# A nanobody on a ParE-like toxin, swap by swap

Start with a tryptophan. It sits near the C-terminal end of the target, broad, flat and greasy, and much of the binder's surface gathers around it. The target is a ParE-like toxin domain-containing protein from Enterobacterales, and the binder is a nanobody, a single antibody domain that reaches out with three loops, CDR1 to CDR3. Structures and outcomes here are all computed, by a model that scores predicted interfaces; nothing is measured.

Target sequence: MKPVILMPGLQVPRSAPPSCQKKAKEQVRRFRRGERNYKHLHVKGKHAPGRAWMKIDIGTSWRLLSRNSGDDWELLTHERYNNELWK

Starting nanobody: QVQLQESGGGSVQAGGSLTLSCAASGYTELIELMGWFRQAPGKENEGVAAIDWRGGTTTYADSVKGRFTISRDNAKDTVYLRMNSLKPEDTAIYYCASVVDDDRTGRVRFYWGQGTQVTVSS

Structure prediction before any mutation:
Amino acid sequence: MKPVILMPGLQVPRSAPPSCQKKAKEQVRRFRRGERNYKHLHVKGKHAPGRAWMKIDIGTSWRLLSRNSGDDWELLTHERYNNELWK
Amino acid sequence: QVQLQESGGGSVQAGGSLTLSCAASGYTELIELMGWFRQAPGKENEGVAAIDWRGGTTTYADSVKGRFTISRDNAKDTVYLRMNSLKPEDTAIYYCASVVDDDRTGRVRFYWGQGTQVTVSS
């Protein structure tokens, strides 16, 4: 199933509720305005120095993930986000 | 801040079973996700299984689905990995890992145990 480009640099799954999509857009806009609404995370101990993922929580069930320092974001269910951390 | 202690490793013959335990101590209220990685000789670390600390949902590597089961006891801050139908390729050092979401630093961090050896012989 193909994700939707909700705005430049933001992909969401077609199954995401409209309210969740709206929150995701607002969080990405806040990030781009320079707000510190994100956390840094290091994925597995084998990551090259200087590569850091970022996440933004959207309630308990959704997460925004960026693998490239906030240039691109993907909206994930919490379960898929956990799966990404454990790959 | 979070310390992890694995136990339950050992040697078994192919087809056998083992259960690993990992007890967390320290600032365990900040744990979001716990589980297991493994590293076989000459291989990269591989994620094996994880369990979400609040919701209890689980994630498994394809290579262990249907054979391994992760579970938790939040009262004891402990996760378990029940490993059934073990194969020689499951031989590895198994590392417990926890993911801590730390608002004070704005970082999501992995904490690691020292590892426990699992050896599966033909």

Numbers simply count along each chain, not by an antibody scheme. The tryptophan is the target's Trp86. In the starting model, the binder's Leu33 (CDR1), Ala50 (CDR2), Ala97, Val99 and Phe110 (all CDR3) and Phe37 (framework) rest against it, and the backbones of Trp36 and Ala49 hydrogen-bond to it. Asp52 in CDR2 bonds to the target's His78 and Asn82. Further along CDR3, Asp101 and Asp103 face the target's Lys39, and the loop's backbone pairs with His40.

Every trial changes the best design so far, which we call the reference. Each heading names the swap, so pause there and guess.

## Trial 1: threonine 59 to serine

This swap is predicted to be neutral, and the reference stays as it is. Residue 59 is in CDR2, where the threonine only grazes the target's Asn83. The serine hydrogen-bonds to Asn83, but elsewhere Asp52 loses its bond to His78. One polar contact arrives as another leaves, which may be why little changes.

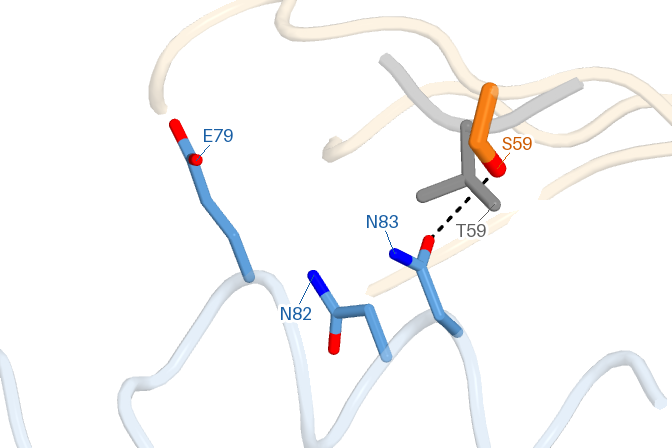
Threonine 59 to serine, old side chain gray and new one orange, with the target's Glu79, Asn82 and Asn83 in blue. Only one of the repeated predictions is pictured each time, with dashes for its possible hydrogen bonds; the text counts only contacts that most of the models share.

## Trial 2: glycine 106 to arginine

Here the swap is predicted to be beneficial, and Arg106 joins the reference. Glycine 106, in CDR3, offers only its backbone, paired with the backbone of the target's His40. Arginine keeps that pairing and adds a side chain that lies against Arg36 and Lys39 and hydrogen-bonds to the backbone of Tyr38. Those new contacts probably outweigh the cost of sitting near Arg36, which carries the same charge.

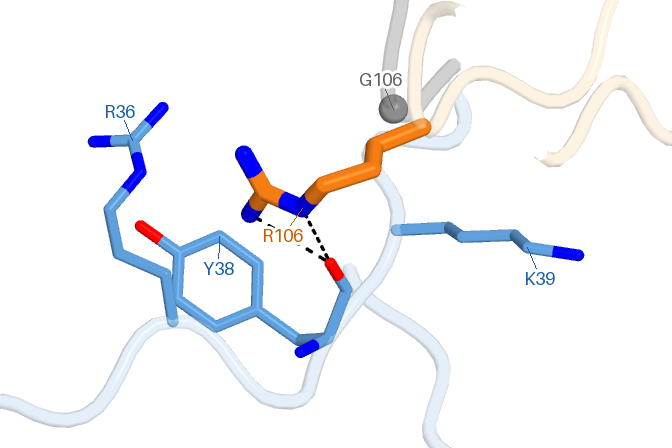
Glycine 106 to arginine, beside the target's Arg36, Tyr38 and Lys39.

## Trial 3: leucine 33 to aspartate, threonine 58 to tryptophan, phenylalanine 110 to leucine

Together these are predicted to be strongly deleterious, so the reference stands. Leu33 rests on the target's Asn82, Leu85 and Trp86; Asp33 instead hydrogen-bonds to His78 and Asn82 and leaves the two greasy residues. Trp58, in CDR2, finds no steady partner, while Leu110 still touches Val43, Leu85 and Trp86 as the phenylalanine did. A charge placed beside Leu85 and Trp86 is a likely part of the cost, though the trial cannot separate the three swaps.

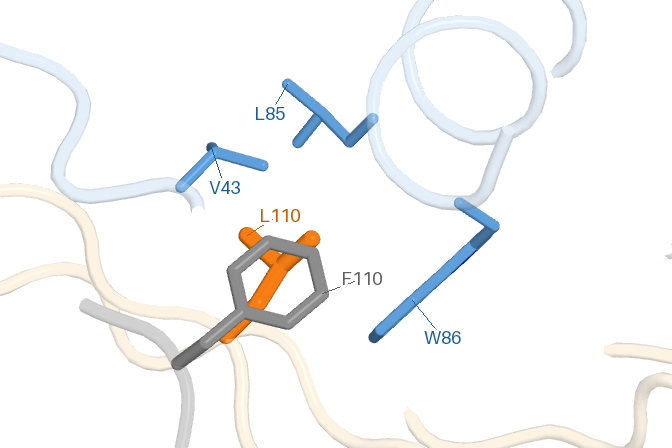
Phenylalanine 110 to leucine, with the target's Val43, Leu85 and Trp86.

## Trial 4: aspartate 101 to tyrosine

The modelled interaction gets much weaker, and the reference keeps its aspartate. Asp101, in CDR3, forms salt bridges with the target's Lys39 and Lys55, even with the like-charged Asp57 close by. Tyrosine still lies against Lys39, but it has no negative charge to offer either lysine. That lost attraction is the likeliest reason for the fall.

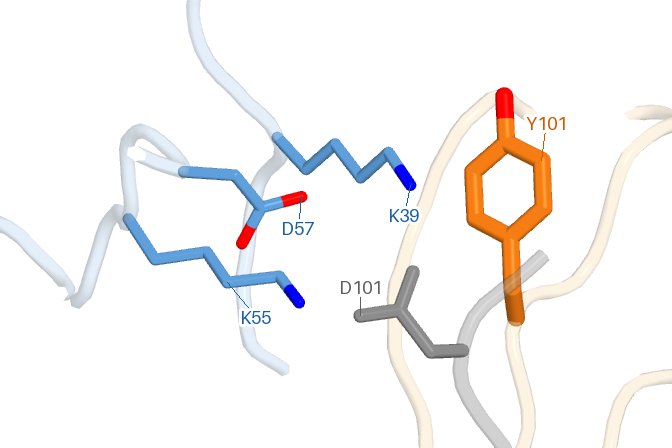
Aspartate 101 to tyrosine, with the target's Lys39, Lys55 and Asp57.

## Trial 5: leucine 33 to phenylalanine, aspartate 102 to serine, arginine 106 to glycine

This trio is predicted to be strongly deleterious, and the reference is unchanged. The model does not settle on a reliable placement, so there are no new contacts to read. What we can list is what was at stake: Leu33 against Asn82, Leu85 and Trp86, a light touch from Asp102 on Lys39, and Arg106's hold on Arg36, Tyr38 and Lys39. Which swap does the damage stays open.

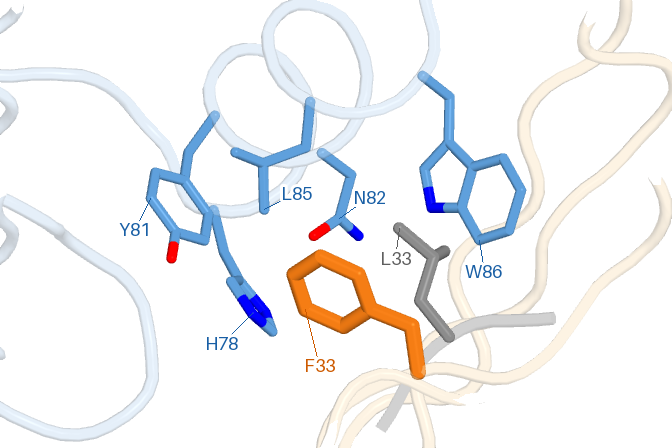
Leucine 33 to phenylalanine, with the target's His78, Tyr81, Asn82, Leu85 and Trp86.

## Trial 6: leucine 33 to valine

On its own, this swap is predicted to be deleterious, and leucine stays in the reference. Valine is just as greasy but shorter. It still meets the target's Trp86 but no longer reaches Asn82 or Leu85, and a new contact from the binder's Thr57 to Glu79 does not make up for that. Lost reach is the simplest inference.

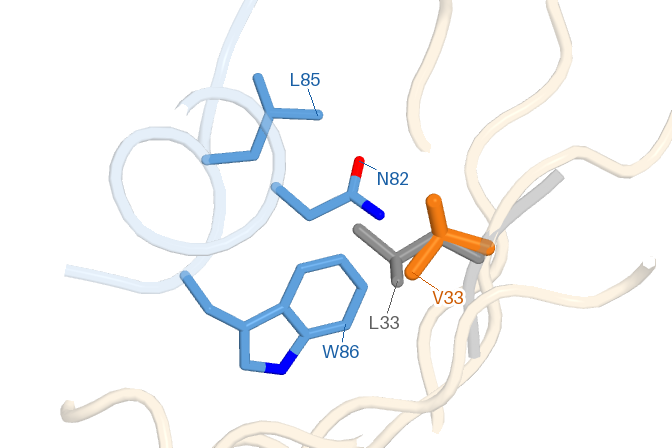
Leucine 33 to valine, with the target's Asn82, Leu85 and Trp86.

## Trial 7: leucine 33 to isoleucine, valine 99 to threonine, phenylalanine 110 to histidine

The modelled interaction gets weaker with this set, so nothing is carried forward. Ile33 keeps Asn82 and Trp86 but loses Leu85. Thr99 only skims Leu85 and Trp86, where valine sat firmly. His110 stays on Val43 and hydrogen-bonds to the backbone of Lys44, yet gives up Leu85 and Trp86. All three swaps loosen the greasy patch, and more polar side chains probably suit it less, but the blame is shared.

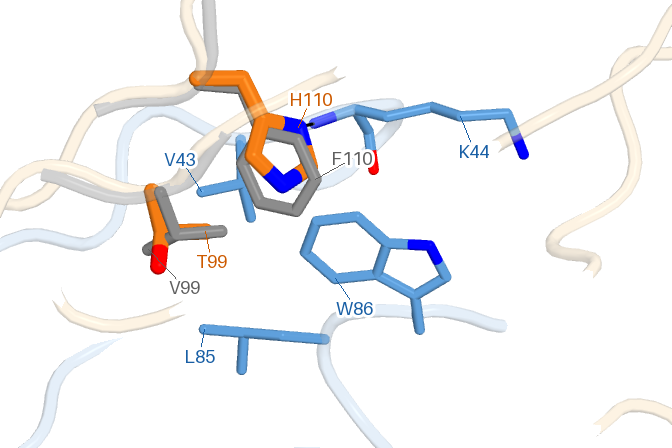
Phenylalanine 110 to histidine and valine 99 to threonine, with the target's Val43, Lys44, Leu85 and Trp86.

## Trial 8: leucine 33 to glutamine, aspartate 52 to asparagine, aspartate 103 to asparagine

This combination is predicted to be deleterious, and the reference holds. Gln33 stays against Asn82 and Trp86 and even hydrogen-bonds to Trp86, but it leaves Leu85. Asn52 keeps the bond to Asn82. Asn103 trades a salt bridge with Lys39 for a hydrogen bond, probably a weaker attraction now that the negative charge is gone. No single swap can be held responsible.

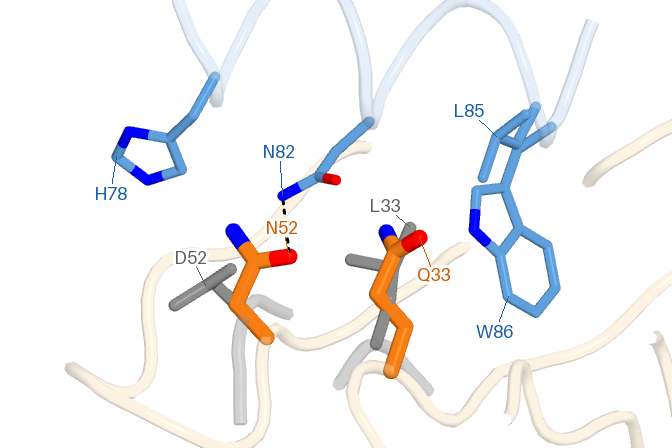
Leucine 33 to glutamine and aspartate 52 to asparagine, with the target's His78, Asn82, Leu85 and Trp86.

## Trial 9: glycine 35 to aspartate, valine 99 to glutamate, aspartate 102 to tyrosine

A large loss is predicted here, and the reference stays put. The model again finds no dependable placement. Before the change, Gly35 at the end of CDR1 lies close to Trp86 with little contact, Val99 rests on Leu85 and Trp86, and Asp102 brushes Lys39. Two new negative charges beside a greasy surface could well be unwelcome, but the trial does not isolate them.

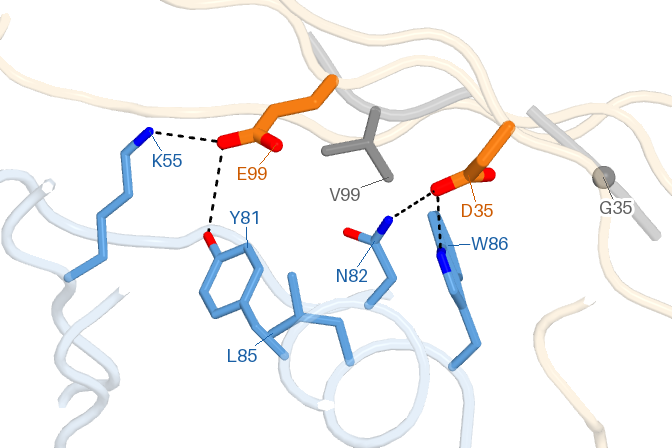
Valine 99 to glutamate and glycine 35 to aspartate, with the target's Lys55, Tyr81, Asn82, Leu85 and Trp86.

## Trial 10: leucine 33 to glutamine, aspartate 103 to tryptophan, arginine 106 to glutamine

These three are predicted to be strongly deleterious together, and none is kept. Gln33 bonds to Asn82 and Trp86 but again misses Leu85. Trp103 has no steady partner, so its salt bridge with Lys39 disappears. Gln106 keeps the backbone pairing with His40, and its side chain bonds to the backbone of Arg36 rather than Tyr38. The lost charge pair is a plausible contributor, not a proven one.

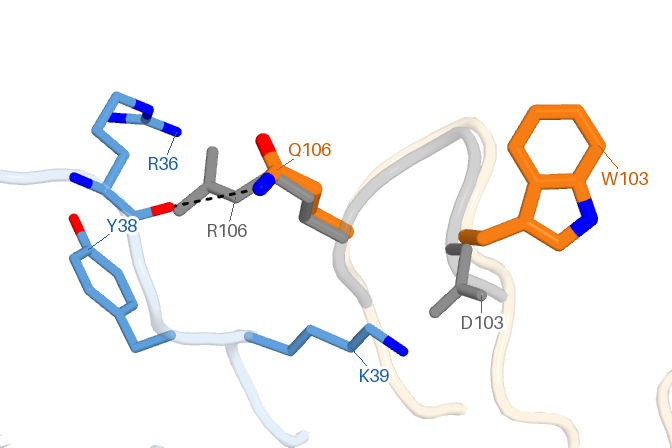
Arginine 106 to glutamine and aspartate 103 to tryptophan, with the target's Arg36, Tyr38 and Lys39.

## Trial 11: glycine 35 to tyrosine, aspartate 103 to glutamate, valine 108 to tyrosine

The prediction is strongly deleterious, and the reference survives intact. No trustworthy placement emerges, so the new side chains cannot be read. In the reference, Gly35 sits close to Trp86, Asp103 pairs with Lys39, and Val108 nestles against Lys39 and Leu41 while its backbone pairs with His40. Two bulky tyrosines in place of small residues may simply not fit, though glutamate's share is unknown.

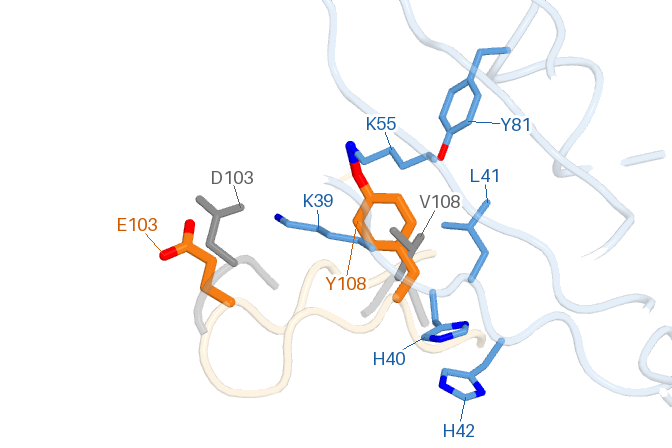
Valine 108 to tyrosine and aspartate 103 to glutamate, with the target's Lys39, His40, Leu41, His42, Lys55 and Tyr81.

## Trial 12: leucine 33 to arginine, aspartate 52 to glutamine, phenylalanine 110 to isoleucine

With these swaps the modelled interaction gets much weaker, and the reference is retained. Arg33 still lies on Asn82 and Trp86 but not Leu85, and Gln52 preserves the bond to Asn82. Ile110 makes only light contact with His42, Val43 and Leu85, and loses Trp86. The thinner greasy contact is the likeliest theme, but it cannot be pinned on one residue.

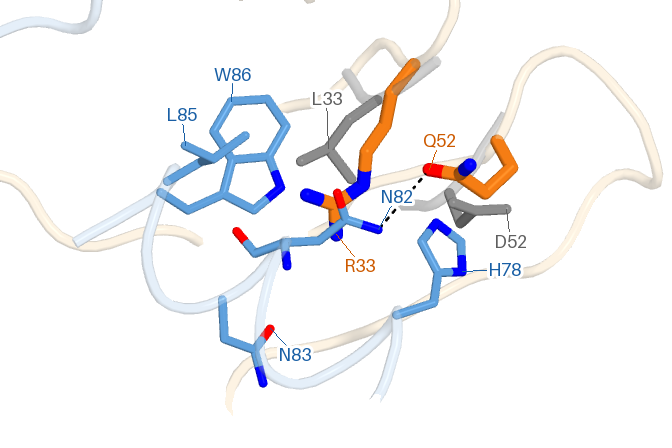
Leucine 33 to arginine and aspartate 52 to glutamine, with the target's His78, Asn82, Asn83, Leu85 and Trp86.

## Trial 13: arginine 106 to threonine

Alone, this swap is predicted to be deleterious, so arginine remains. Threonine keeps the backbone pairing with His40, but its side chain no longer touches Arg36 or Lys39 or bonds to the backbone of Tyr38. It is probably too short to do the arginine's job.

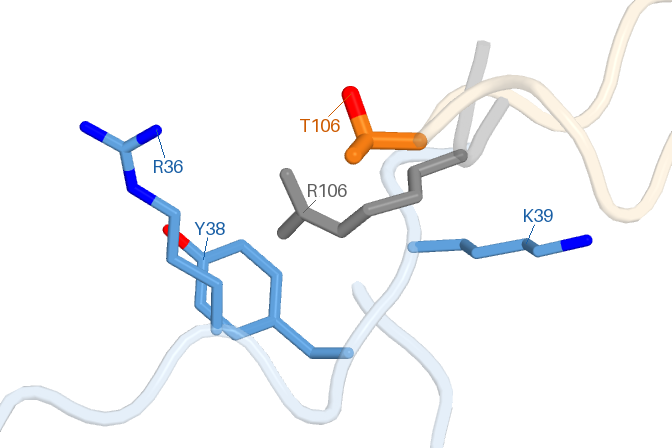
Arginine 106 to threonine, with the target's Arg36, Tyr38 and Lys39.

## Trial 14: valine 108 to tryptophan

This one is predicted to be strongly deleterious, and valine stays. That is striking, because the tryptophan touches more of the target: it spreads over Lys39, Leu41, Trp53, Met54, Lys55 and Leu85, and hydrogen-bonds to Tyr81. Meanwhile the backbone pairing at 108 moves from His40 to His42, and Arg106 loses its own pairing with His40. The contacts do not fully explain the result; the sheer size of the new side chain may disturb the pairing.

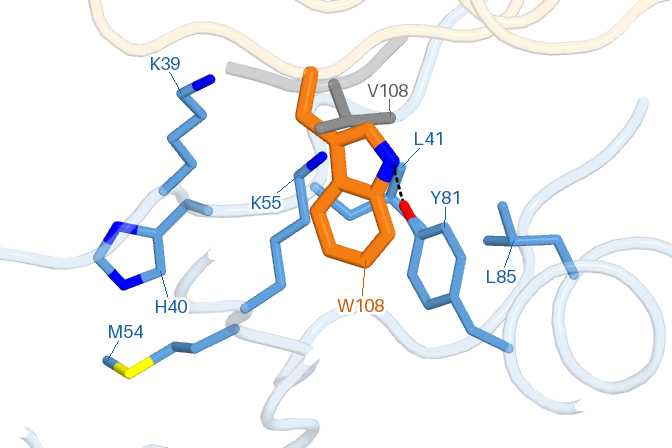
Valine 108 to tryptophan, with the target's Lys39, His40, Leu41, Met54, Lys55, Tyr81 and Leu85.

## Trial 15: aspartate 103 to valine

The swap is predicted to be deleterious, and the reference keeps its aspartate. Asp103 forms a salt bridge with the target's Lys39, whereas valine has no steady contact at all. Nothing else in the interface shifts noticeably, so the missing charge pair is the natural inference.

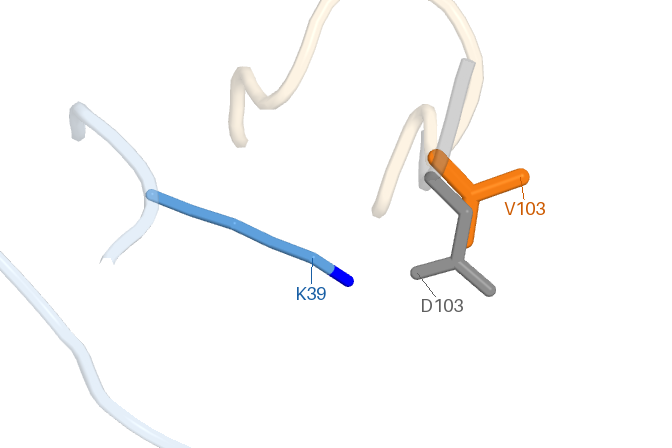
Aspartate 103 to valine, with the target's Lys39.

## Trial 16: glycine 35 to asparagine, aspartate 101 to tyrosine, aspartate 103 to tyrosine

The trio is predicted to be strongly deleterious, and the reference does not move. The model gives no reliable placement. Both aspartates that pair with Lys39 are gone, one of which also pairs with Lys55, and losing that negative charge is a likely part of the trouble. Asn35, added beside Trp86, may matter too.

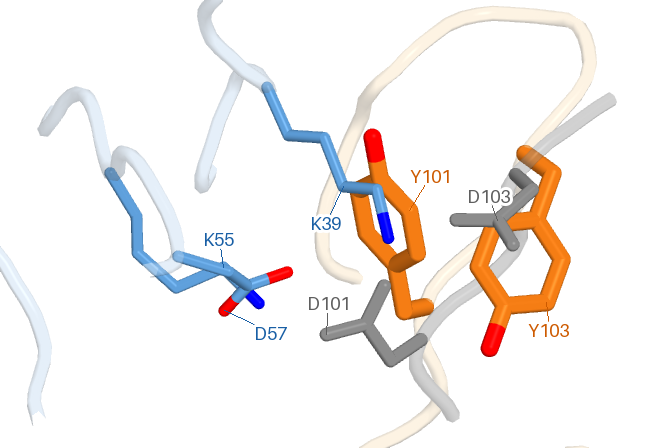
Aspartates 101 and 103 to tyrosine, laid onto the earlier design's pose, with the target's Lys39, Lys55 and Asp57.

## Trial 17: alanine 97 to methionine

A single swap, and it is predicted to be strongly deleterious; alanine stays. Ala97, at the start of CDR3, rests snugly on Trp86. The larger methionine manages less contact there, not more. Nearby, Leu33 lets go of Leu85, and the backbone of Trp36 loses its bond to Trp86. The spot is probably too tight for a long side chain.

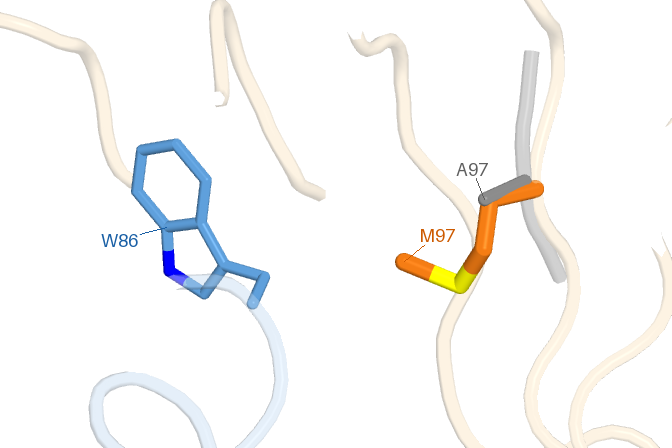
Alanine 97 to methionine, with the target's Trp86.

## Trial 18: threonine 59 to aspartate, aspartate 101 to glutamate, aspartate 102 to alanine

Taken together, these are predicted to be deleterious, and the reference is kept. Asp59 still bonds to Asn83 and lies closer against it. Glu101 keeps both salt bridges, to Lys39 and Lys55, but no longer rests along Lys39. Ala102 loses the faint touch on Lys39. These shifts are small, and the contacts do not clearly explain the drop.

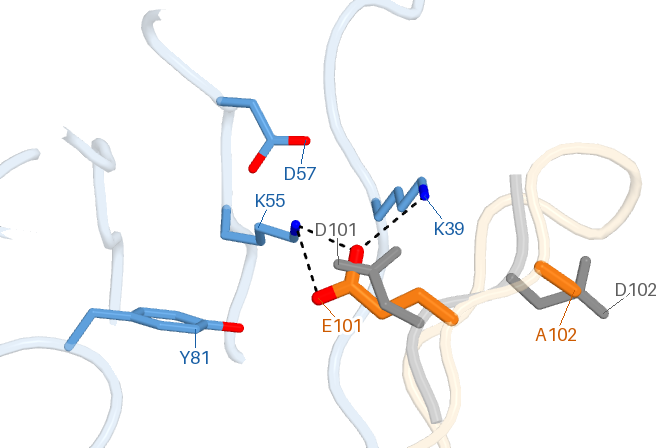
Aspartate 101 to glutamate and aspartate 102 to alanine, with the target's Lys39, Lys55, Asp57 and Tyr81.

## Trial 19: threonine 57 to serine, valine 100 to leucine, arginine 107 to threonine

This set is predicted to be beneficial, and all three swaps enter the reference. Ser57 merely grazes Glu79, and residue 100 has no steady target contact before or after. Arg107 only skims Lys39, His40 and His42; Thr107 settles against His42, and Arg109 joins it there. Removing a positive charge near Lys39 may help, but the three swaps are never tested apart.

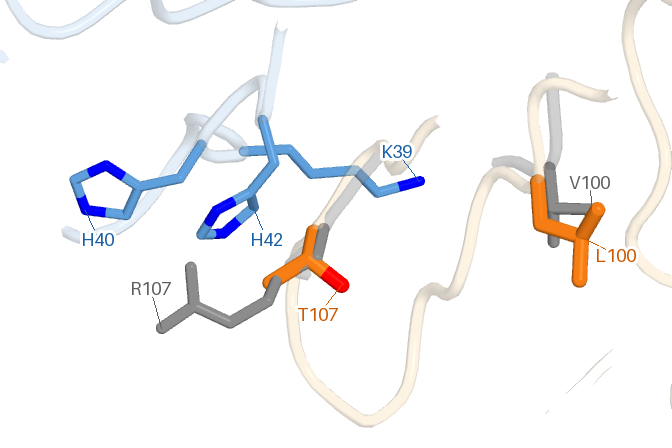
Arginine 107 to threonine and valine 100 to leucine, with the target's Lys39, His40 and His42.

## Where the reference ends up

The last reference is the best design overall, predicted to bind far better than the start. It carries Ser57, Leu100, Arg106 and Thr107.

Final nanobody: QVQLQESGGGSVQAGGSLTLSCAASGYTELIELMGWFRQAPGKENEGVAAIDWRGGSTTYADSVKGRFTISRDNAKDTVYLRMNSLKPEDTAIYYCASVLDDDRTRTVRFYWGQGTQVTVSS

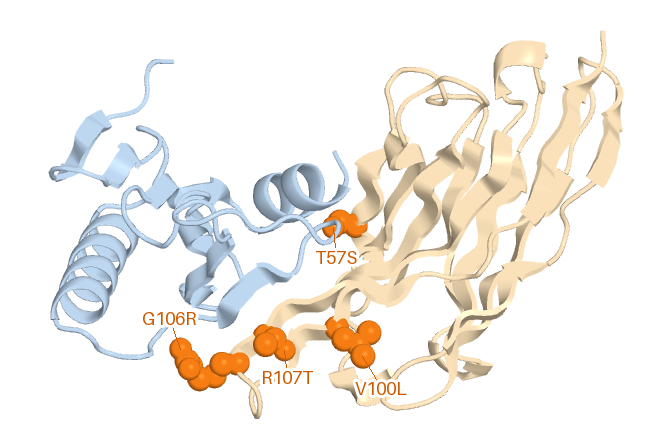
The whole final complex, target pale blue and binder pale orange, with the side chains that differ from the start as orange spheres.

## What this target wants from a binder

Around Trp86 and Leu85, the predictions favor a close greasy surface. Leucine suits position 33: valine alone is worse, and every other replacement tried there sits in a losing group. Position 97 favors small alanine over methionine. Val99 and Phe110 look worth keeping, though their replacements are tested only in company. The same doubt covers Gly35, where every group that replaces it loses heavily.

Around Lys39 and Lys55, the predictions favor negative charge. Asp101 and Asp103 each lose out when replaced alone by an uncharged residue. Glutamate at 101 keeps the salt bridges, yet its group still does worse, so aspartate is the safer choice.

Along the strand at His40, position 106 favors arginine, long enough to reach the backbone of Tyr38; both glycine and threonine compare poorly with it in single swaps. Position 108 favors compact valine over tryptophan, a reminder that more contact is not always a better predicted interface. Threonine at 107, against His42, belongs to a winning group but has no proof of its own.

At the edge, position 59 tolerates serine. The framework's contacts with the target's His47, made by Asn45 and Tyr95, appear with Arg106 and vanish again in the final design, so they seem dispensable. What to avoid, then, is charge against the greasy patch, bulk at 97 and 108, and the loss of either aspartate facing Lys39.